User: Which surface of the target, the tRNA threonylcarbamoyladenosine biosynthesis protein TsaE, does this 85-residue minibinder cover?

Target: MEFITKSASETKSLGEKIAVDLAISHQPLVIALTGNLGSGKTTFVQGFAKGLGLKARIISPTFILMRKYGENFYHVDLYRLEGNIESEVRNLGIEDIWKDPKNIVVIEWAEKIKKMIPKSAQWIKFENLGKDERKITINH

Starting binder: MTLKEFVEKLNNPYVLEFYEKHEGEAEDEASKIEETRKYLIFFFAEMYELIKANPDNLEEVLKDEEENFKIQVKYLERKLKRMKQ

Modelled complex:
Amino acid sequence: MEFITKSASETKSLGEKIAVDLAISHQPLVIALTGNLGSGKTTFVQGFAKGLGLKARIISPTFILMRKYGENFYHVDLYRLEGNIESEVRNLGIEDIWKDPKNIVVIEWAEKIKKMIPKSAQWIKFENLGKDERKITINH
Amino acid sequence: MTLKEFVEKLNNPYVLEFYEKHEGEAEDEASKIEETRKYLIFFFAEMYELIKANPDNLEEVLKDEEENFKIQVKYLERKLKRMKQ
Repeated sequence: MEFITKSASETKSLGEKIAVDLAISHQPLVIALTGNLGSGKTTFVQGFAKGLGLKARIISPTFILMRKYGENFYHVDLYRLEGNIESEVRNLGIEDIWKDPKNIVVIEWAEKIKKMIPKSAQWIKFENLGKDERKITINH
Repeated sequence: MTLKEFVEKLNNPYVLEFYEKHEGEAEDEASKIEETRKYLIFFFAEMYELIKANPDNLEEVLKDEEENFKIQVKYLERKLKRMKQ
């Protein structure tokens, strides 16, 4: 399923809608985001967190890799990881986190650990179409 | 200033606990000090940005930051162990 958004506000609204839809269903628990810098991933995550009912404004944990908000929401950003990425991800303990069905894990730059990510994960691709337009592709 | 003096001046019980638990484990003390210092800087820098973004929600944000500090301590512990290998 593909969406064309024409502003950061629309991208945020799409994230909110997806989070609400997930609250109705228990799957998927891992949201894997791909796309280049400036493609709308973090804006989407801010809307997604709002749709989960989180009041905090989200910032990407680019340097610390992972940040928890509230009871069960984890935001991961793998942008800066190079080299032995799987070892770094195991040091975070993220595999134990996403095995708990109450937890919701959103991973930016998730393609870096594609083989580790659960098969049930929801993959979302972000493409910058120029100006304020973004193409957001949700794989089932 | 030594890393110990810096940690004591911060007067943060989680940072102090981490330092004391890992004092004397380093075979490459300089590398472990630098890695620890780097992660302390990153954590507090990102915490500062989060606080600025959430002026009306500080109590809830700071509660989350206590849990996030524990997450980062565990990550750093695992990472420092692997640097010996």

Model: It covers the target loop around F63 and I64, the strand from M66 to Y69, and the helix carrying E88, N91 and L92, mainly using its own helices 3 and 4. All structures and outcomes here are computed, so real binding may differ.

User: Is R37K/E67D/Y75R an improvement or a regression for binding?

Model: A predicted improvement, so all three substitutions are kept. In binder helix 4, D67 gains a salt bridge with target K68. R75 still lies against target L65, N91 and L92, but trades the tyrosine's hydrogen bond to target E88 for one to the target I64 backbone. K37 makes no steady contact. The credit cannot be divided.

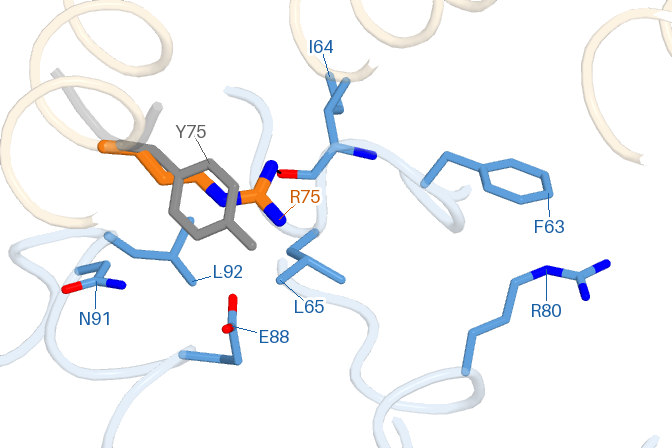
Y75R near target I64, L65 and N91, with the old side chain gray, the new one orange and target residues blue. The close-ups each come from a single predicted structure, whose polar contacts are dashed; only those that persist from model to model count as bonds in the text.

User: Does adding F6L/E46I/R78M affect binding?

Model: It seems to: predicted binding weakens greatly, with no reliable pose. Binder F6 touches target F63, E46 in helix 3 hydrogen-bonds to the target T62 and F63 backbone, and R78 in helix 4 to the target N91 backbone. Isoleucine and methionine side chains cannot make those bonds, a plausible cause.

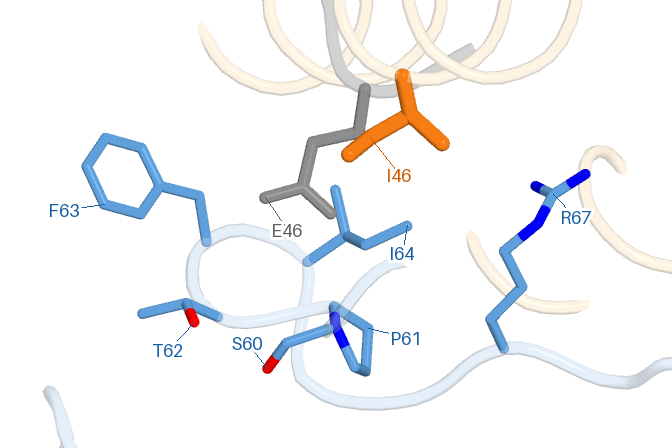
E46I beside target P61, T62, F63 and I64.

User: Is F42D/M47Q/I51L harmful or helpful to the complex?

Model: Helpful, in the prediction, and this becomes the best design so far. In helix 3, D42 touches target F63 as the phenylalanine did, Q47 adds a hydrogen bond to target R67, and L51 has no steady partner. Binder N57 and E60 also gain contacts with target K55, while binder E65 loses its salt bridge to target R67.

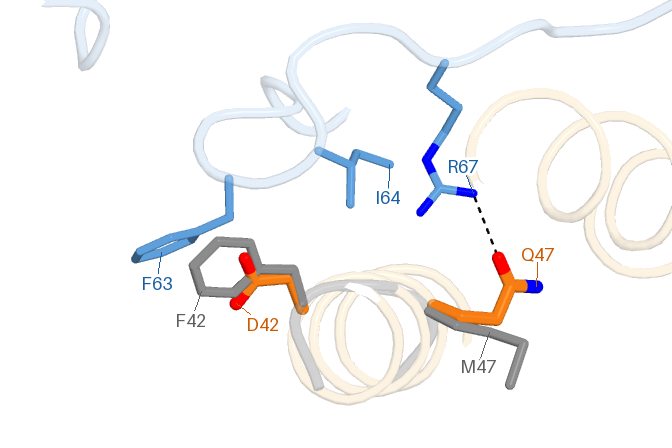
F42D and M47Q near target F63, I64 and R67.

User: With L50Y/E60G/K79N, would binding remain the same?

Model: No, it is expected to fall sharply, and no pose is convincing. Binder L50 nestles among target I59, R67 and Y69, where tyrosine may be too bulky. The step also removes the side chains of binder E60, which bonds to the target K55 and A56 backbone, and binder K79, which pairs with target E88.

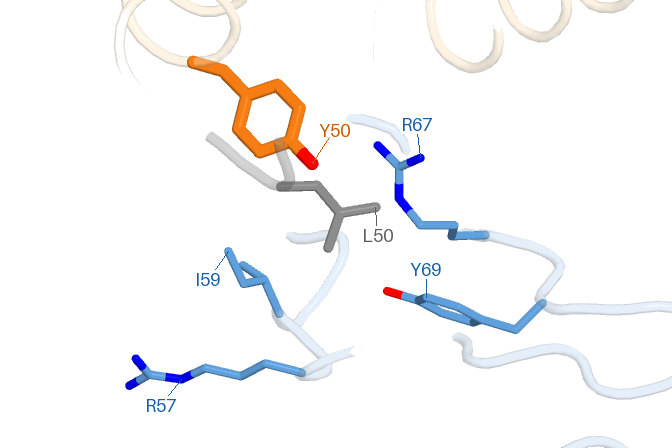
L50Y laid onto the earlier pose, among target I59, R67 and Y69.

User: Does E46R/N54D/R78T hurt or help?

Model: It hurts predicted binding badly, leaving the placement uncertain. Arginine at binder 46 cannot accept hydrogen bonds from the target backbone as glutamate can. Binder loop residue N54, bonded to the target R57 backbone, loses its side-chain donor, and threonine at 78 is probably too short to reach target N91.

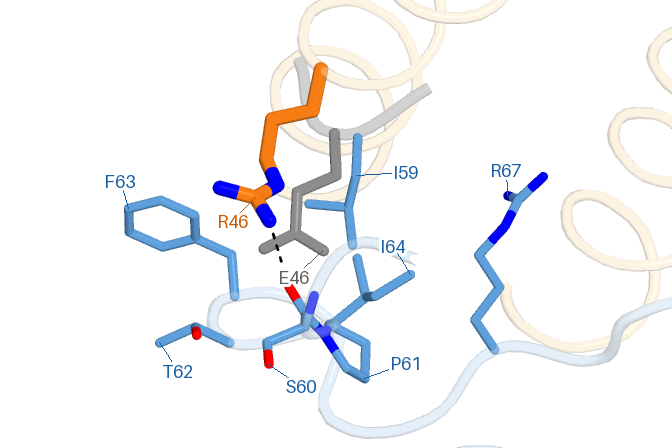
E46R beside target P61, F63 and R67.

User: Is E46R/E60D/R82M going to bind worse?

Model: Yes, worse as modelled, though it does dock. R46 rests on target P61, T62 and I64 without the glutamate's backbone bonds. The shorter D60 only grazes target K55, and M82 gives up a hydrogen bond to target S87. All three lose polar contacts, so the blame may be shared.

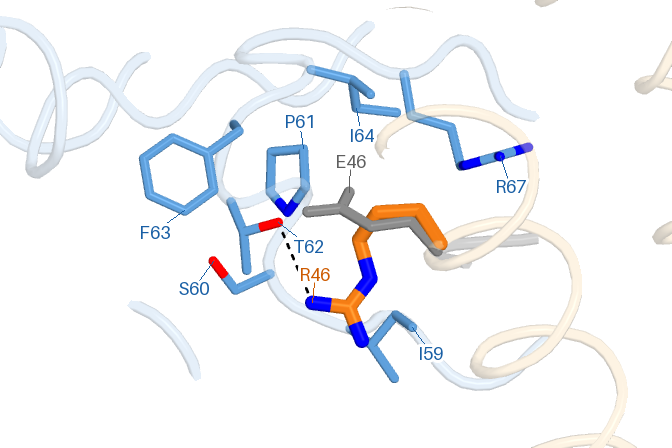
E46R against target P61, T62 and I64.

User: Is D28E/D42Y/Q47P an improvement or a regression?

Model: A large predicted regression. Y42 still touches target F63, and E28 has no steady contact. P47 loses the hydrogen bond to target R67, and proline, lacking a backbone NH, may also distort binder helix 3.

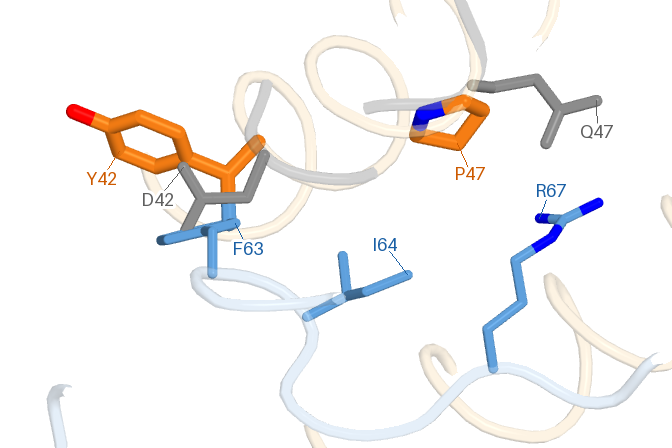
D42Y and Q47P near target F63, I64 and R67.

User: Does L50I/E60Q/R78H affect binding?

Model: It appears to: computed binding is much weaker. I50 keeps the leucine's target partners, I59, R67 and Y69. However, Q60 leaves target K55 and A56, and H78 touches target N91 without bonding to its backbone. Those lost bonds are the more visible explanation.

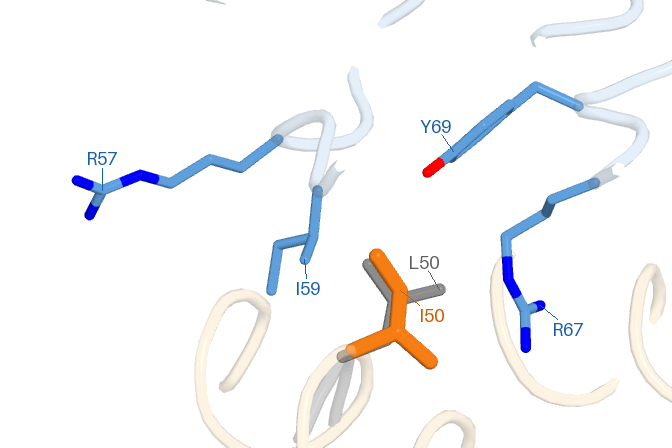
L50I among target I59, R67 and Y69.

User: Is E60G/D67N/R78L harmful or helpful?

Model: Very harmful in the prediction, which settles on no dependable pose. Neutral N67 cannot form a salt bridge with target K68, and L78 has no polar group for target N91. Glycine at 60 removes a contacting side chain and may loosen binder helix 4.

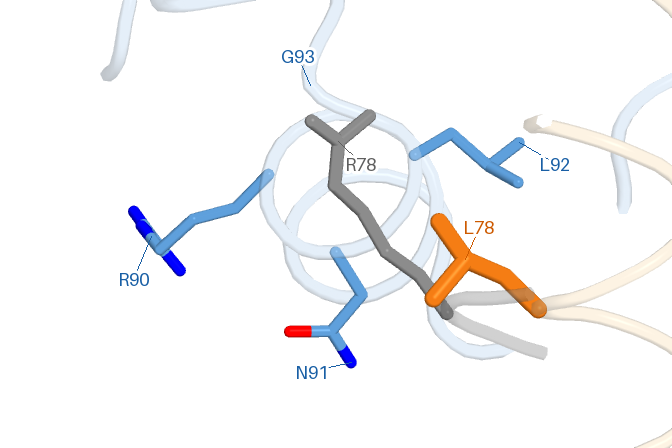
R78L near target R90, N91 and L92.

User: Would binding stay the same with N54Y/N57W/N68D?

Model: No, a steep drop is predicted, with no trustworthy pose. Two large aromatics enter the binder loop facing target K55 to R57 and may crowd it. In helix 4, D68 lacks the amide that probably supplies the asparagine's bond to the target K68 backbone.

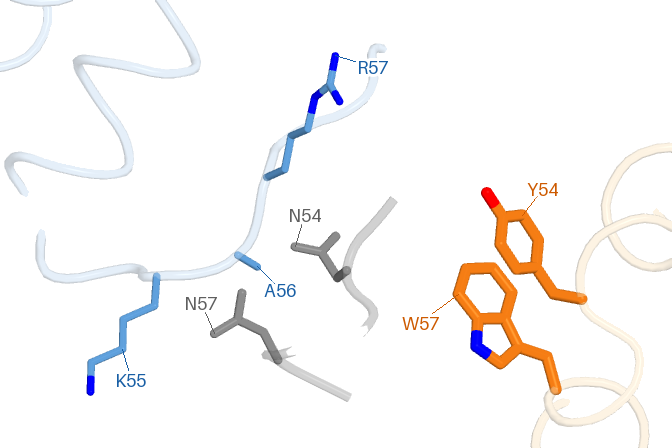
N57W and N54Y laid onto the earlier pose, by target K55, A56 and R57.

User: Does E46Y/N68E/I71N hurt or help?

Model: It hurts heavily, as computed, and the docking is unresolved. Binder 46 loses the carboxylate that holds the target loop, 68 again loses its amide, and polar asparagine replaces the isoleucine lying against target M66. Any of these could contribute.

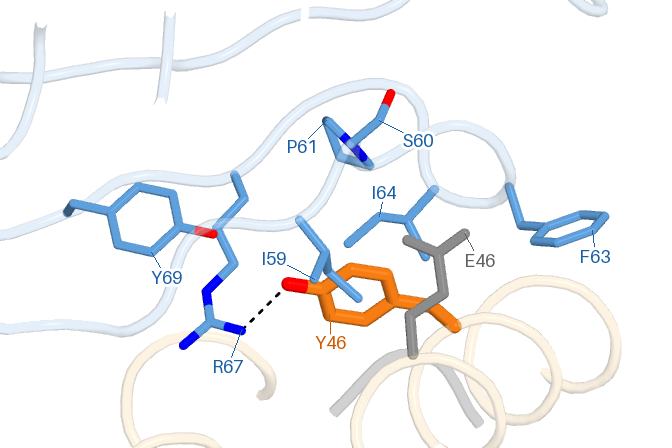
E46Y near target P61, F63 and R67.

User: Is K9S/I33S/K74R going to bind worse?

Model: No, it is predicted to bind far better, and all three are carried forward. The contacts do not readily explain why: S9 in helix 1 and S33 in a loop have no steady target partner, and R74, like the lysine, only brushes target N91. Binder E65 regains its salt bridge with target R67, while Q47 loses its bond there, so the effect may be indirect.

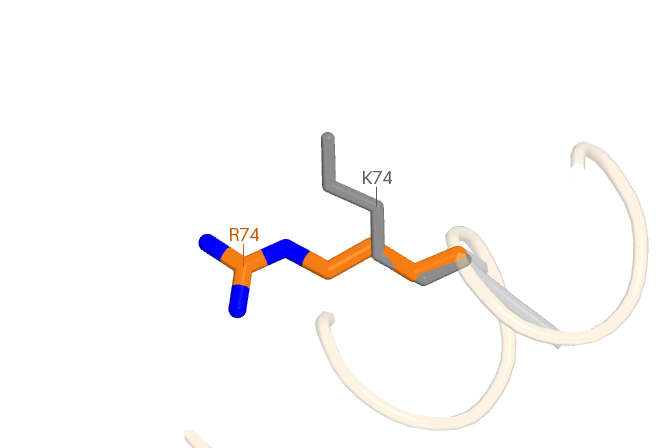
K74R, with no target residue close enough to be drawn.

User: Is A53E/N57F/R78E an improvement or a regression?

Model: A predicted regression. E53 swaps the alanine's contact with target I59 for a salt bridge to target R57, and F57 leans on target K55. But E78 hardly reaches target N91 and cannot donate a hydrogen bond to its backbone, which may outweigh those gains.

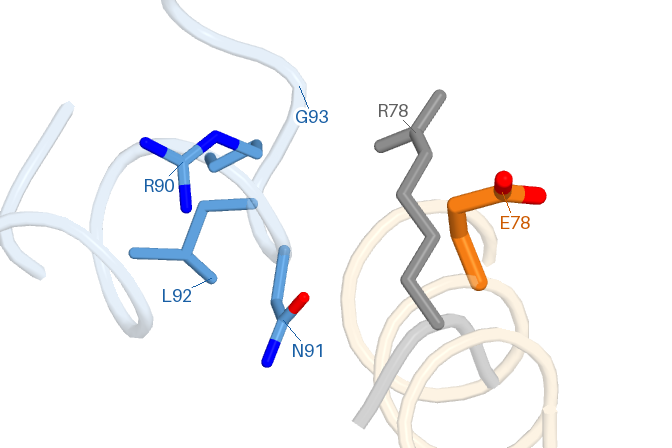
R78E near target R90, N91 and L92.

User: Does E46Y/D64M/R82S affect binding?

Model: It seems to: modelled binding weakens. Y46 finds hydrogen bonds to target Y69 and the target I59 backbone, but forfeits the glutamate's loop bonds and its salt bridge with target R67. M64 loses a bond to the target G70 backbone, and S82 one to target N91.

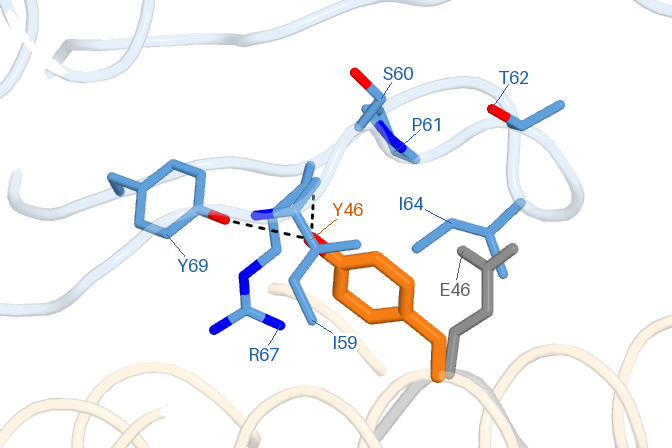
E46Y among target I59, P61, R67 and Y69.

User: Is A53L/I71V/R78N harmful or helpful?

Model: Harmful, by prediction. L53 shifts from target I59 to R57, the smaller V71 still touches target M66, and N78 keeps the bond to the target N91 backbone. The contacts give no clear cause, but preserving that bond is evidently not enough here.

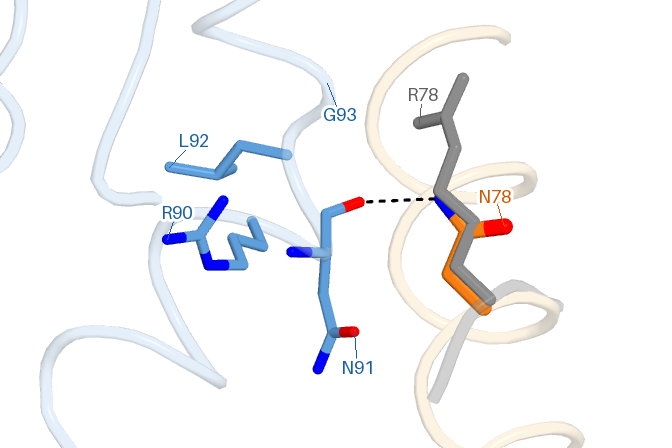
R78N near target N91 and L92.

User: With L50Q/N57K/D64N, would binding be unchanged?

Model: No, it is expected to decrease. Q50 hydrogen-bonds to target Y69 but loses target I59, suggesting that this spot prefers a nonpolar side chain. N64 keeps its bond to target G70 but no longer rests on target Y69, and K57 puts a positive charge against target K55.

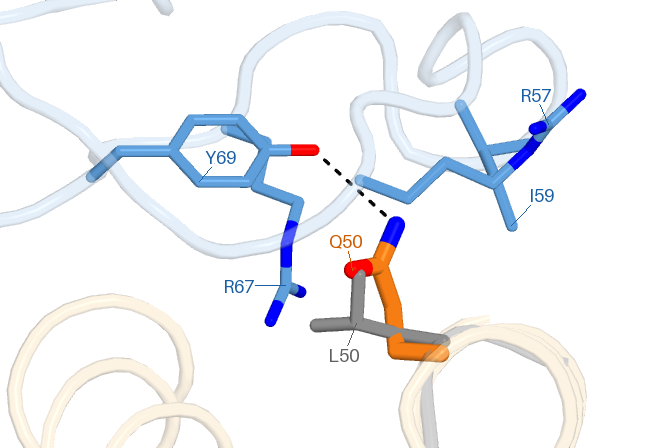
L50Q near target I59, R67 and Y69.

User: Does E46V/N54Y/R75W hurt or help?

Model: It hurts predicted binding severely. V46 retains only a contact with target I64, and Y54 loses hold of target A56 and R57. W75 still covers target L65, N91 and L92, bonding to the backbone of target E88 instead of I64, so the first two substitutions look more suspect.

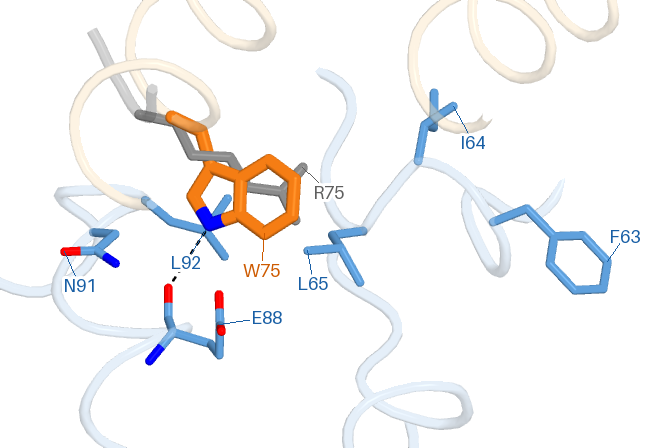
R75W against target L65, E88, N91 and L92.

User: Is D42F/R74K/R75Y going to bind worse?

Model: No, about equally in the prediction, so the best design so far stands. All three restore starting residues: F42 touches target F63, K74 skims target N91, and Y75 bonds to target E88 again. The earlier gains may therefore owe more to the substitutions that accompanied them.

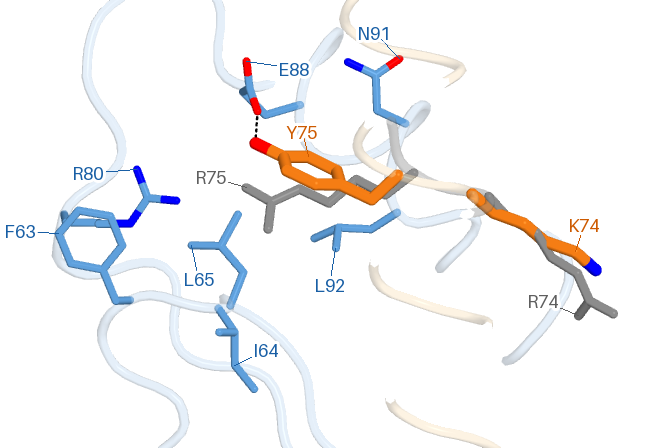
R75Y and R74K near target L65, E88 and N91.

User: Is Y39R/D42Y/R75Y an improvement or a regression?

Model: Neither; it is predicted to perform on par, and is not kept. In helix 3, R39 exchanges a bond to target E88 for one to the target F63 backbone, while Y75 picks up target E88, possibly compensating. Y42 touches target F63, and its tolerance here points to the proline as the likelier problem in D28E/D42Y/Q47P.

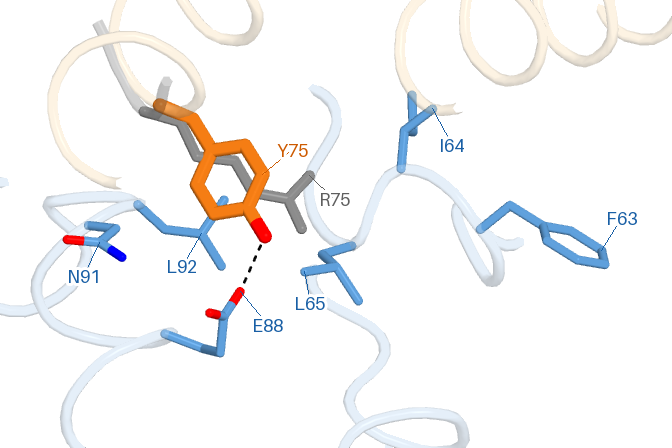
R75Y near target E88, N91 and L92.

User: Which design is best overall?

Model: The one combining R37K/E67D/Y75R, F42D/M47Q/I51L and K9S/I33S/K74R. It is predicted to bind far better than the start, with a confidently modelled interface.

Its sequence: MTLKEFVESLNNPYVLEFYEKHEGEAEDEASKSEETKKYLIDFFAEQYELLKANPDNLEEVLKDEEDNFKIQVRRLERKLKRMKQ

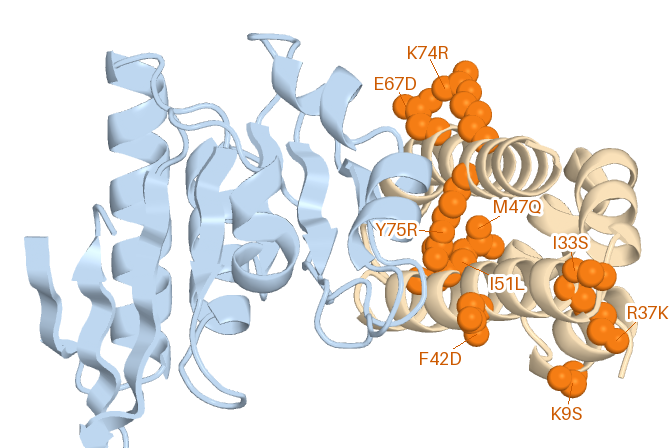
The final complex, with the target pale blue, the binder pale orange and side chains that differ from the start as orange spheres.

User: What does this target want from a binder?

Model: The predictions favor polar side chains that bond to its exposed backbone: binder E46 at target T62 and F63, N54 at target R57, D64 at target G70, N68 at target K68 and R78 at target N91. Every step replacing one of these fares worse, although each includes other substitutions.

They also favor nonpolar contacts, with binder L50 against target I59 and Y69 and I71 against target M66, and complementary charges, with binder E46 and E65 at target R67, D67 at target K68 and K79 at target E88. Binder 42 appears to accept aspartate or an aromatic, and 75 arginine or tyrosine.

They argue against proline or glycine in the contacting helices, bulky aromatics in the binder loop around 54, and giving up backbone hydrogen bonds for new contacts elsewhere.